# Antibody Fv variants against a DUF1653 domain-containing protein

The target, a DUF1653 domain-containing protein from Gammaproteobacteria: MAIKTGFYRHYKGPFYQVLALAHHSETNEELVLYRALYGDFGLWVRPLDMFVSNVEVAGELVPRFSFVSEQAPAELPELPQLPF

The starting Fv, with VH and VL each numbered sequentially: VH: EVQLVESGGGLVQPGGSLRLSCAASGFTFSDFKMNWVRQAPGKGLEWVGEILKKLLGSTTHYAESVKGRFTISRDDSKNSLYLQMNSLKTEDTAVYYCARLLFPPSPDMSEDENKDPWGQGTTVTVSS VL: DIVMTQTPLSLSVTPGQPASISCKSSQSLIYDDAITSLNWVLQKPGQSPQRLIYEVSNRDSGVPDRFSGSGSGTDFTLKISRVEAEDVGVYYCMQTLYGTTFGQGTKLEIK

Backbone model:
Amino acid sequence: MAIKTGFYRHYKGPFYQVLALAHHSETNEELVLYRALYGDFGLWVRPLDMFVSNVEVAGELVPRFSFVSEQAPAELPELPQLPF
Amino acid sequence: EVQLVESGGGLVQPGGSLRLSCAASGFTFSDFKMNWVRQAPGKGLEWVGEILKKLLGSTTHYAESVKGRFTISRDDSKNSLYLQMNSLKTEDTAVYYCARLLFPPSPDMSEDENKDPWGQGTTVTVSS
Amino acid sequence: DIVMTQTPLSLSVTPGQPASISCKSSQSLIYDDAITSLNWVLQKPGQSPQRLIYEVSNRDSGVPDRFSGSGSGTDFTLKISRVEAEDVGVYYCMQTLYGTTFGQGTKLEIK
Repeated sequence: MAIKTGFYRHYKGPFYQVLALAHHSETNEELVLYRALYGDFGLWVRPLDMFVSNVEVAGELVPRFSFVSEQAPAELPELPQLPF
Repeated sequence: EVQLVESGGGLVQPGGSLRLSCAASGFTFSDFKMNWVRQAPGKGLEWVGEILKKLLGSTTHYAESVKGRFTISRDDSKNSLYLQMNSLKTEDTAVYYCARLLFPPSPDMSEDENKDPWGQGTTVTVSS
Repeated sequence: DIVMTQTPLSLSVTPGQPASISCKSSQSLIYDDAITSLNWVLQKPGQSPQRLIYEVSNRDSGVPDRFSGSGSGTDFTLKISRVEAEDVGVYYCMQTLYGTTFGQGTKLEIK
């Protein structure tokens, strides 16, 4: 199962960048590698099923993370260089 | 014992330049983003800018009031943070603090790493 | 830029009485699913600032339990249940989510 790399927005507002899909070496679970585009710009992983899940907001289901673009949105600060 | 010690403050004329230093000890300096924060006499705290950790290319971000005039740098081999201040104005008069201001602790962060140490400050006075 | 607005800017409190400080951010400080990047910092007279509370309600090590923080994505409160003489100073709310921004500060004095 593939995930589109690029810029996403969490349903609460913050931006993230999906960098890759990886497998947990012991469980074979699919993990989304992404970085926060705020704070310390940290790298995170989350199970694919959780990343693509919906959440309930005011009685409606909305995506937890919504794809925005392949390019960095203009409102973001200067993004740090990735270590890879 | 995490410590941050600023130095390099002094009296300078408007239009002048000054370089501040911050010596860090007691933690793995290269693993943390670092910040400069200033406080004008009788005023509140004002963020000056930040420099991200070495792994993130030491990327810098600045408050609008200093962008283009101030440059933050770090030397991880010397555990040192720097602030180069150019084109100084009287409104830049302040006590300058270096600080490690954490963005949220990770689940694995130790109690010692989940702290925001500040230095004691160094005074910069810009007057003619 | 995020604006952090504190009220009141000054408090004069009789020892043993409570104090309450409000902080409002111009945009939500929630990230990930539920974590909120709002901190409280105290600067005692003649000292450097020190963090008291991180992520809305977590007291730093050594901070007395008379200090408590609460709030939601944009509206936050610091309470001191019984003000003591050592609590004098200027209290700042601080966000670290989008750069770093401080409130104007609230000066706490003893009556």

All structures and binding outcomes here are computed predictions, not measurements.

## Round 1: VH L56W

Think of VH L56W as a predicted downgrade to binding. It puts a bulky indole in place of leucine in CDR-H2. Neither the starting Fv nor the variant can be placed reliably on the target, so contacts cannot explain the result. The starting Fv remains the parent sequence.

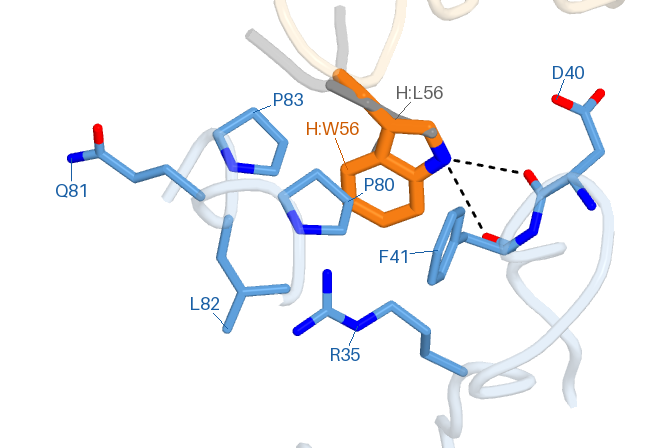
VH L56W is shown near target F41, P80, Q81 and P83, with the old side chain gray, the new one orange and target residues blue. The close-ups each come from a single predicted structure, whose polar contacts are dashed; the description keeps to bonds found in a majority of the models.

## Round 2: VH F103R and VL Y31N/D32L

Carrying VH F103R and VL Y31N/D32L, the Fv is predicted to be a weaker binder than the parent sequence. CDR-H3 and CDR-L1 each give up an aromatic ring, and CDR-L1 also loses a negative charge. The binding geometry stays uncertain, and no single substitution can be blamed. None is kept.

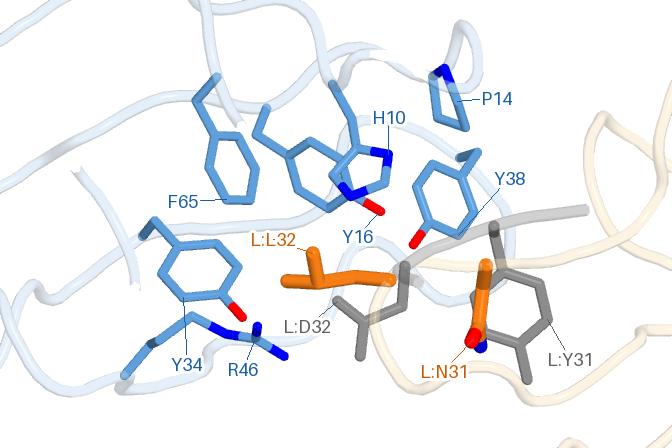
VL Y31N/D32L is shown with target H10, Y16, Y38 and R46.

## Round 3: VL D33E

The predicted effect of VL D33E on binding is neutral. Where the parent sequence has no dependable placement, this variant sets its CDR-L1 glutamate against target H10, with salt bridges to R46 and R64 and a backbone hydrogen bond to K12. An acid suits that basic patch, but the longer side chain brings no evident advantage, and aspartate stays.

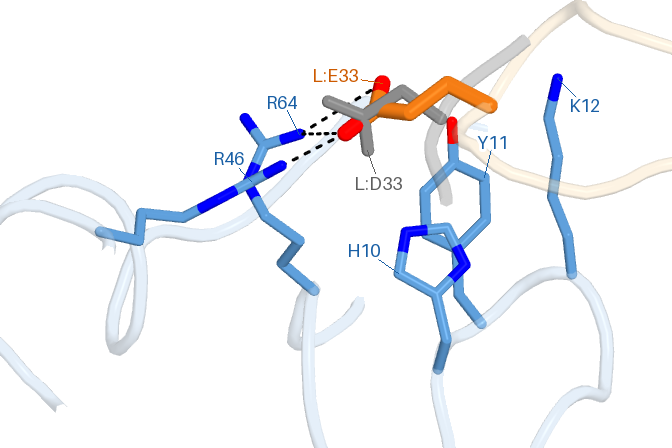
VL D33E is shown with target H10, K12, R46 and R64.

## Round 4: VH P104R

The predicted binding outcome for VH P104R, compared with the parent sequence, is a large gain. The complex goes from uncertain to well defined, with the CDR-H3 arginine lying against target W44. Arginine pairs well with an indole face, although release from proline's backbone restraint could also account for the gain. This variant becomes the parent sequence.

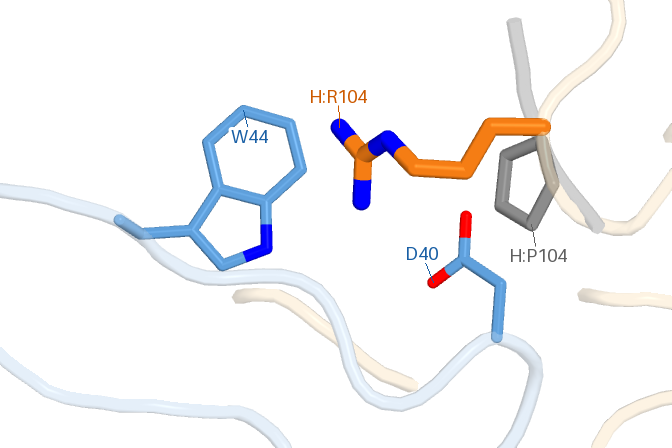
VH P104R is shown beside target D40 and W44.

## Round 5: VH L52F

In models of the complex, the VH L52F variant binds more favorably than the parent sequence. Leucine at this CDR-H2 position touches target F41 and P80; phenylalanine keeps that footing and reaches D40 too. Nearby, VH L56 gains a main-chain hydrogen bond with target Q81 and contact with P83, while VL I30 eases away from target K12. The broader ring probably fills the site better and helps seat the loop. VH F52 is carried forward.

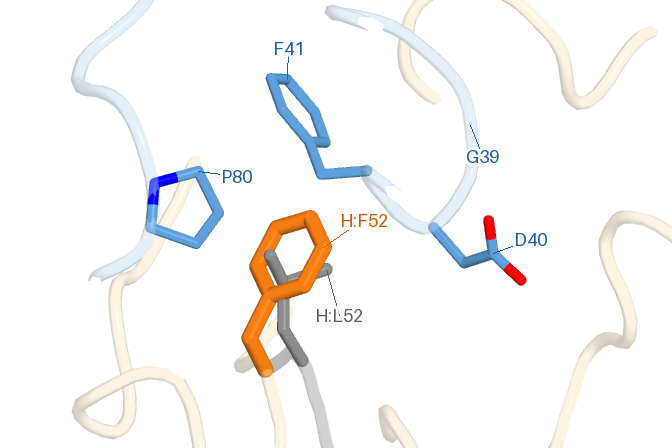
VH L52F is shown with target D40, F41 and P80.

## Round 6: VL I30D/A34D/I35E

Think of VL I30D/A34D/I35E as an expected upgrade to binding. Direct contacts do not explain it: VL position 30 only grazes target K12 and P14 before and after, VL D34 just brushes K12, and VL position 35 has no lasting contact in either form. The added negative charge in CDR-L1 may complement target K12, R46 and R64 at a distance. The substitutions enter the parent sequence together, their separate contributions unknown.

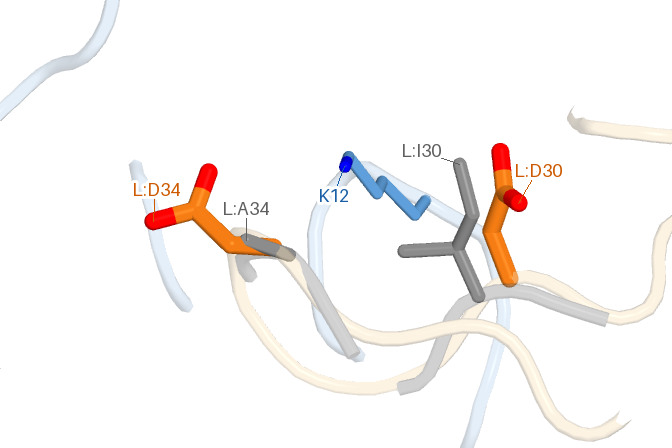
VL I30D/A34D is shown near target K12.

## Round 7: VL D32T

Carrying VL D32T, the Fv is predicted to bind much like the parent sequence. The aspartate's salt bridge with target R46 and backbone hydrogen bond to Y16 give way to a threonine contact with W44. Meanwhile, VL D30 pairs with target K12, and the VL Y31 backbone bonds to target Y16 and Y38. These new interactions plausibly offset the losses. The substitution is not adopted.

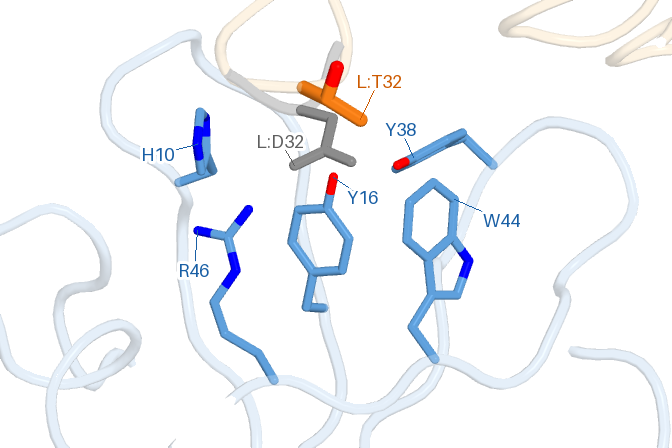
VL D32T is shown with target Y16, Y38, W44 and R46.

## Round 8: VH R104W

The computed effect of VH R104W on binding is neutral. Tryptophan does not hold arginine's contact with target W44, but VH P107 now meets target G42 and W44, and the VH F103 backbone bonds to target D40. VL D32 loses its bond to target Y16, and VL D33 its salt bridge with R46. Since arginine is replaceable, the gain in round 4 may owe more to removing proline. The parent sequence keeps VH R104.

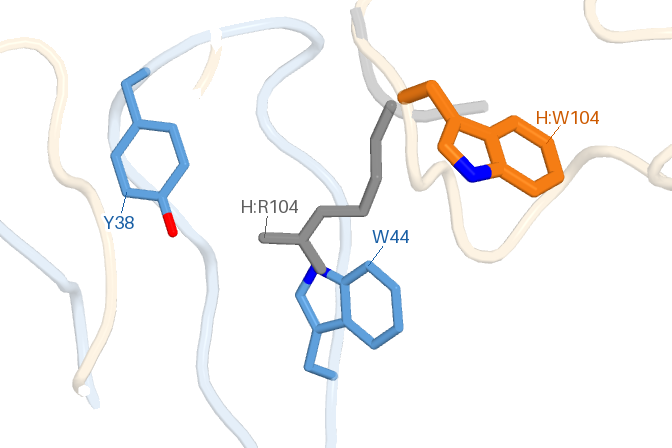
VH R104W is shown near target Y38 and W44.

## Round 9: VL L97N

Against the parent sequence, the predicted binding outcome for VL L97N is a loss. This CDR-L3 position retains its main-chain hydrogen bond with target G39 but no longer rests against Y38. Backbone hydrogen bonding also shifts from VL D32 to VL Y31, as it does without penalty in round 7. The likelier cost is therefore the loss of leucine's nonpolar cover for the target ring. Leucine stays.

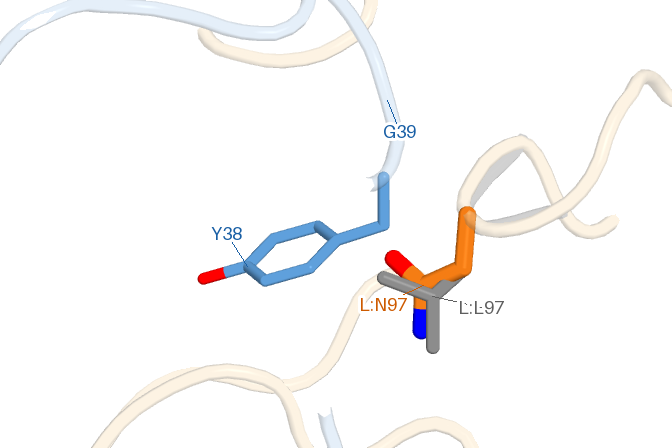
VL L97N is shown beside target Y38 and G39.

## Round 10: VH G57I/R104Y and VL Y31A

In the modelled complex, the variant with VH G57I/R104Y and VL Y31A binds far less favorably than the parent sequence. Beforehand, VH G57 skims target Q81, VH R104 lies against W44 and VL Y31 against Y38; afterward, the Fv has no reliable placement. Stripping away the VL tyrosine ring or restricting the flexible glycine position could each contribute, but the effects cannot be separated. The set is dropped.

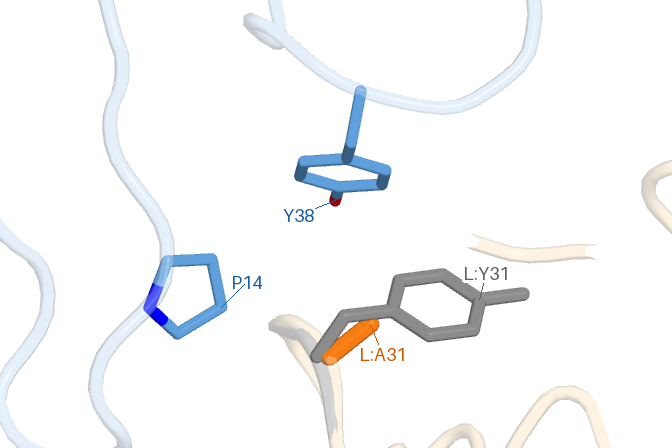
VL Y31A is shown with target P14 and Y38.

## Round 11: VH F103Y and VL D30E/Y31R

Think of VH F103Y with VL D30E/Y31R as a steep downgrade in predicted binding. Locally, little seems lost: VH Y103 still covers target Y38, G39 and D40, VL R31 still meets Y38, and VL E30 turns a glancing contact with K12 into a salt bridge. However, VL D33 loses its links to target H10, K12 and R46 as VL D32 settles against H10 and Y16. This rearrangement of CDR-L1 may be the cost. The parent sequence is unchanged.

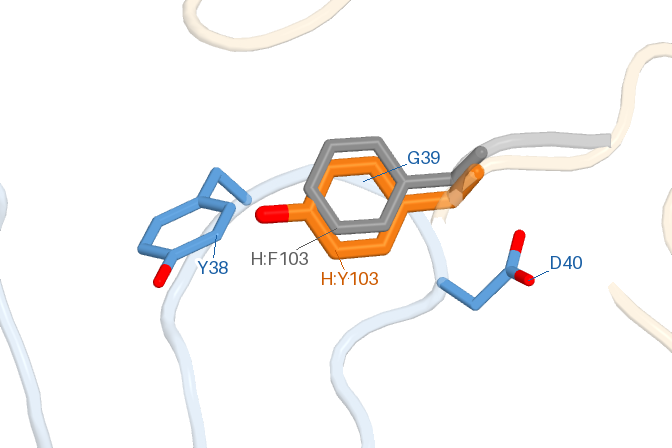
VH F103Y is shown with target Y38, G39 and D40.

## Round 12: VH F52P

Carrying VH F52P, the Fv is expected to be a much weaker binder than the parent sequence. Phenylalanine spans target D40, F41 and P80, whereas proline makes no sustained contact. VH K33 also loses its hydrogen bond to the target G39 backbone, and VH L56 lets go of target P80 and Q81. Proline probably both empties the site and distorts CDR-H2. Phenylalanine is retained.

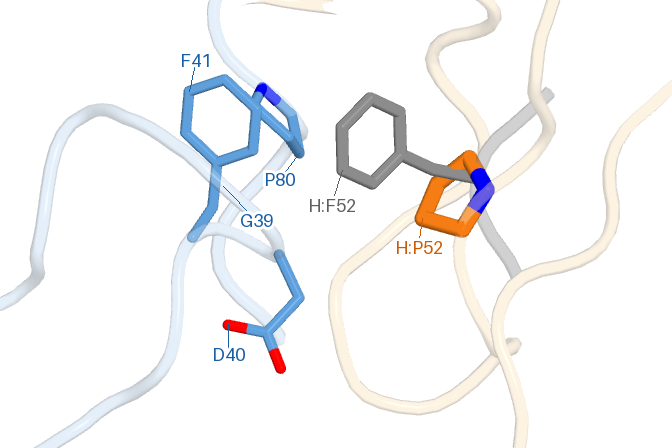
VH F52P is shown with target G39, D40, F41 and P80.

## Round 13: VH T59W

The predicted effect of VH T59W on binding is negative. Threonine in CDR-H2 fits against target E78 and P80, while tryptophan touches only P80. VH F52 and VH L56 both lose contact with that proline, and the main-chain bond from VH L56 to target Q81 disappears. The indole seems to crowd out its neighbors, and threonine stays.

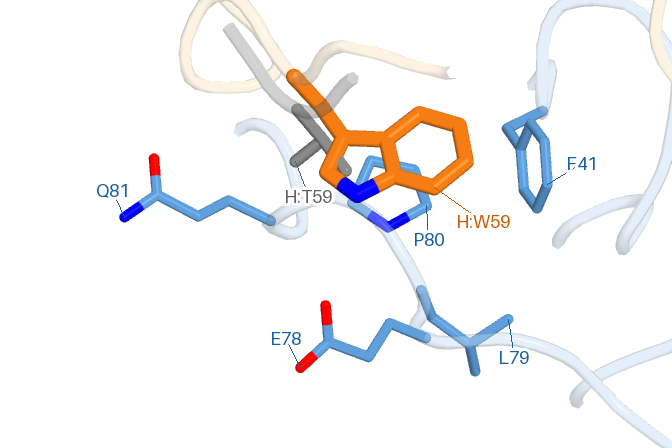
VH T59W is shown near target E78, P80 and Q81.

## Round 14: VH L56W/R104F and VL T96L

Relative to the parent sequence, the computed binding outcome for VH L56W/R104F with VL T96L is a loss. VH W56 preserves leucine's contacts with target P80, Q81 and P83, adding contact with L43 and a hydrogen bond to the F41 backbone. VH F104 still meets target W44, VL position 96 remains marginal, and backbone bonding shifts from VL D32 to VL Y31.

The contacts offer no clear cause. VH L56W is a suspect, given round 1, but that comparison involves a different parent sequence. None of the substitutions is kept.

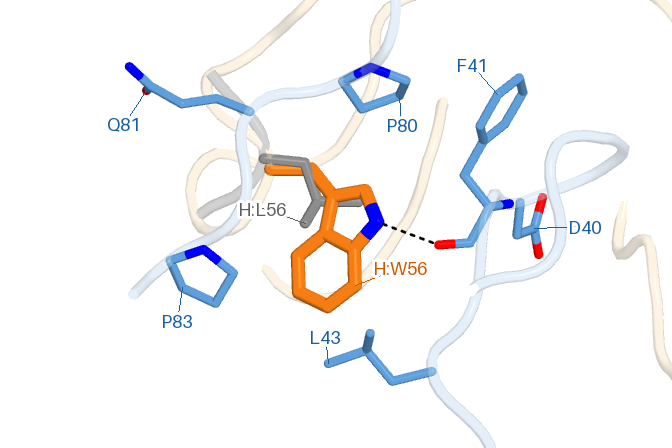
VH L56W is shown with target F41, L43, P80, Q81 and P83.

## Round 15: VL Y31R

Modelled with the target, the VL Y31R variant binds far less favorably than the parent sequence. Arginine touches target Y38 as tyrosine does, yet the rearrangement of round 11 returns: VL D32 moves onto target H10 and Y16, and VL D33 loses H10, K12 and R46. VL Y31R alone is thus enough to produce it. The tyrosine ring probably holds the loop in register, and a positive charge may sit poorly near the basic patch. Tyrosine is retained.

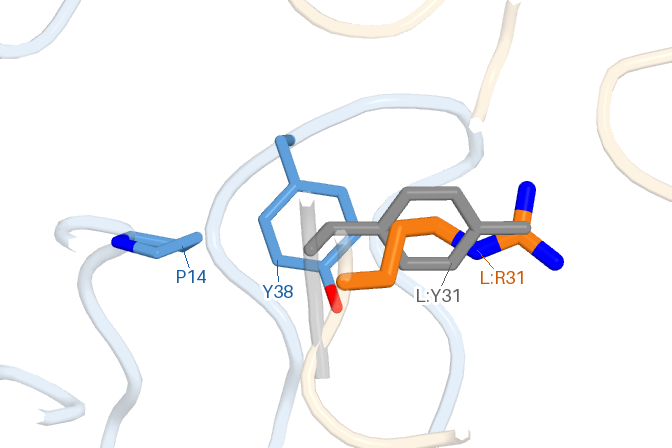
VL Y31R is shown beside target P14 and Y38.

## Round 16: VL T96N

Think of VL T96N as a neutral substitution for predicted binding. Threonine and asparagine both make only slight contact with target G39, and the surrounding interactions are unchanged. This CDR-L3 side chain appears to contribute little directly, so exchanging small polar residues is tolerated. The parent sequence keeps threonine.

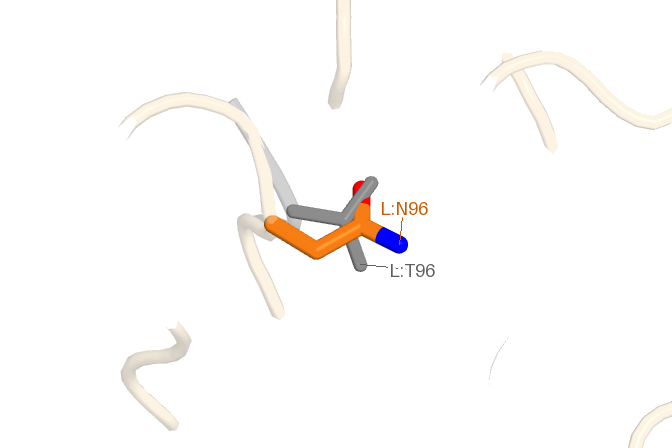
VL T96N is shown with no target residue close enough to be drawn.

## Round 17: VH K33Y/F52I and VL D33V

Carrying VH K33Y/F52I and VL D33V, the Fv is predicted to bind much more weakly than the parent sequence. VL V33 keeps the backbone bond to target K12 but cannot reproduce aspartate's hydrogen bond to H10 or its salt bridges with R46 and R64. In CDR-H1, VH Y33 trades lysine's bond to the target G39 backbone for contact with D40.

VH I52 touches the same residues as phenylalanine, but VH L56 leaves target P80, Q81 and P83 for L43. Losses on both chains probably contribute, and the set is discarded.

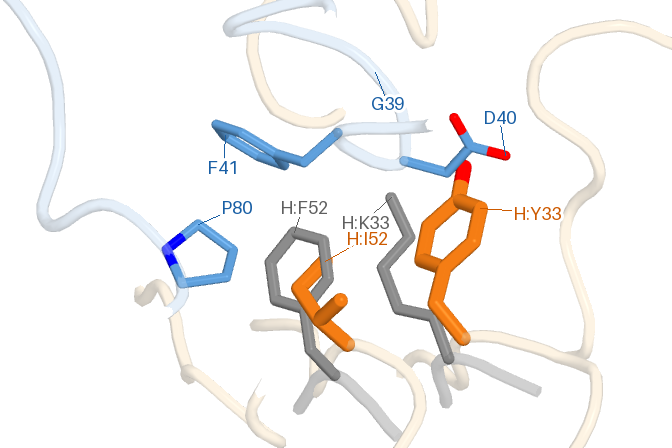
VH K33Y/F52I is shown with target G39, D40, F41 and P80.

## Round 18: VH F52K/L56M and VL Y98V

The predicted effect of VH F52K/L56M with VL Y98V on binding is strongly negative. In the parent sequence, VH F52 and VH L56 together cover target F41, P80 and P83, while VL Y98 leans on target Y38. The variant has no trustworthy geometry to compare. A charge in a largely nonpolar site and the loss of aromatic surface are plausible causes, though neither is isolated. The parent sequence stands.

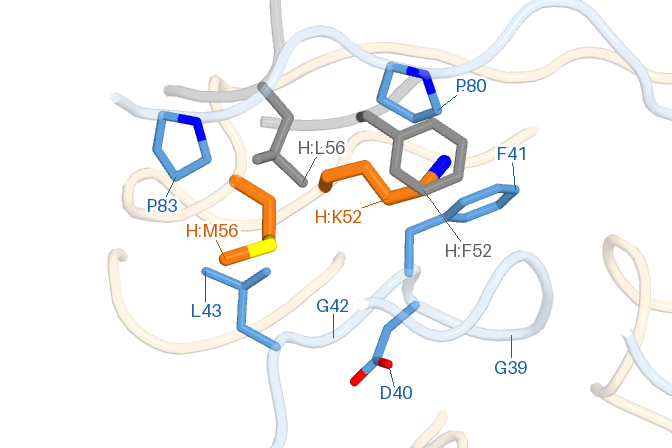
VH F52K/L56M is shown with target D40, F41, L43, P80 and P83.

## The final design

The best design in the series is the parent sequence from round 6, which carries VH L52F/P104R and VL I30D/A34D/I35E. It is predicted to bind far better than the starting Fv, with a confidently modelled interface.

Its sequence: VH: EVQLVESGGGLVQPGGSLRLSCAASGFTFSDFKMNWVRQAPGKGLEWVGEIFKKLLGSTTHYAESVKGRFTISRDDSKNSLYLQMNSLKTEDTAVYYCARLLFRPSPDMSEDENKDPWGQGTTVTVSS VL: DIVMTQTPLSLSVTPGQPASISCKSSQSLDYDDDETSLNWVLQKPGQSPQRLIYEVSNRDSGVPDRFSGSGSGTDFTLKISRVEAEDVGVYYCMQTLYGTTFGQGTKLEIK

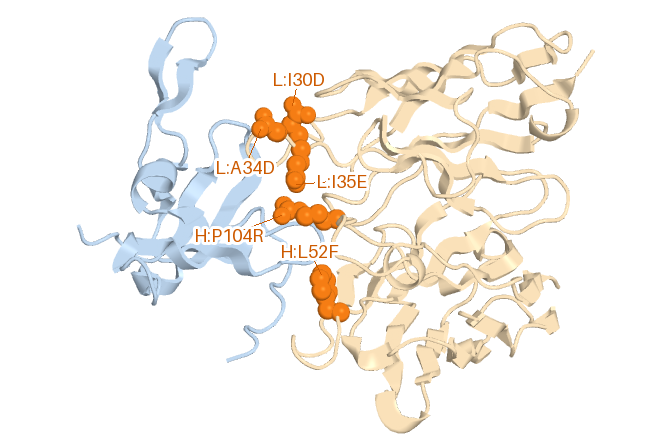
The whole final complex is shown with the target pale blue, the Fv pale orange and the side chains that differ from the start as orange spheres.

## What this target wants from a binder

Around target Y38, the predictions favor aromatic and nonpolar side chains, supplied by VL Y31, VL L97, VL Y98 and VH F103. The adjacent target G39 backbone forms hydrogen bonds with VH K33 and the VL L97 main chain. Asparagine at VL 97 is disfavored, and arginine at VL 31 strongly so, even though it still reaches the target ring.

Target F41 and the proline-rich stretch from P77 to P83 call for a close fit. The predictions prefer phenylalanine at VH 52 to leucine or proline, supported by VH L55, VH L56, the compact VH T59 and the framework residue VH H61. Tryptophan at VH 56 or VH 59 is best avoided.

At the basic patch of target H10, K12, R46 and R64, the predictions favor an acidic CDR-L1. VL D33 makes the central polar contacts, VL D32 can give way to threonine, and acids at VL 30, 34 and 35 help as a group despite little direct contact.

Beside target W44, the predictions favor replacing proline at VH 104, with arginine and tryptophan serving about equally well. Across the interface, they favor side chains that fit while leaving their neighbors seated, since a contact kept or added at the substituted position can still accompany weaker predicted binding.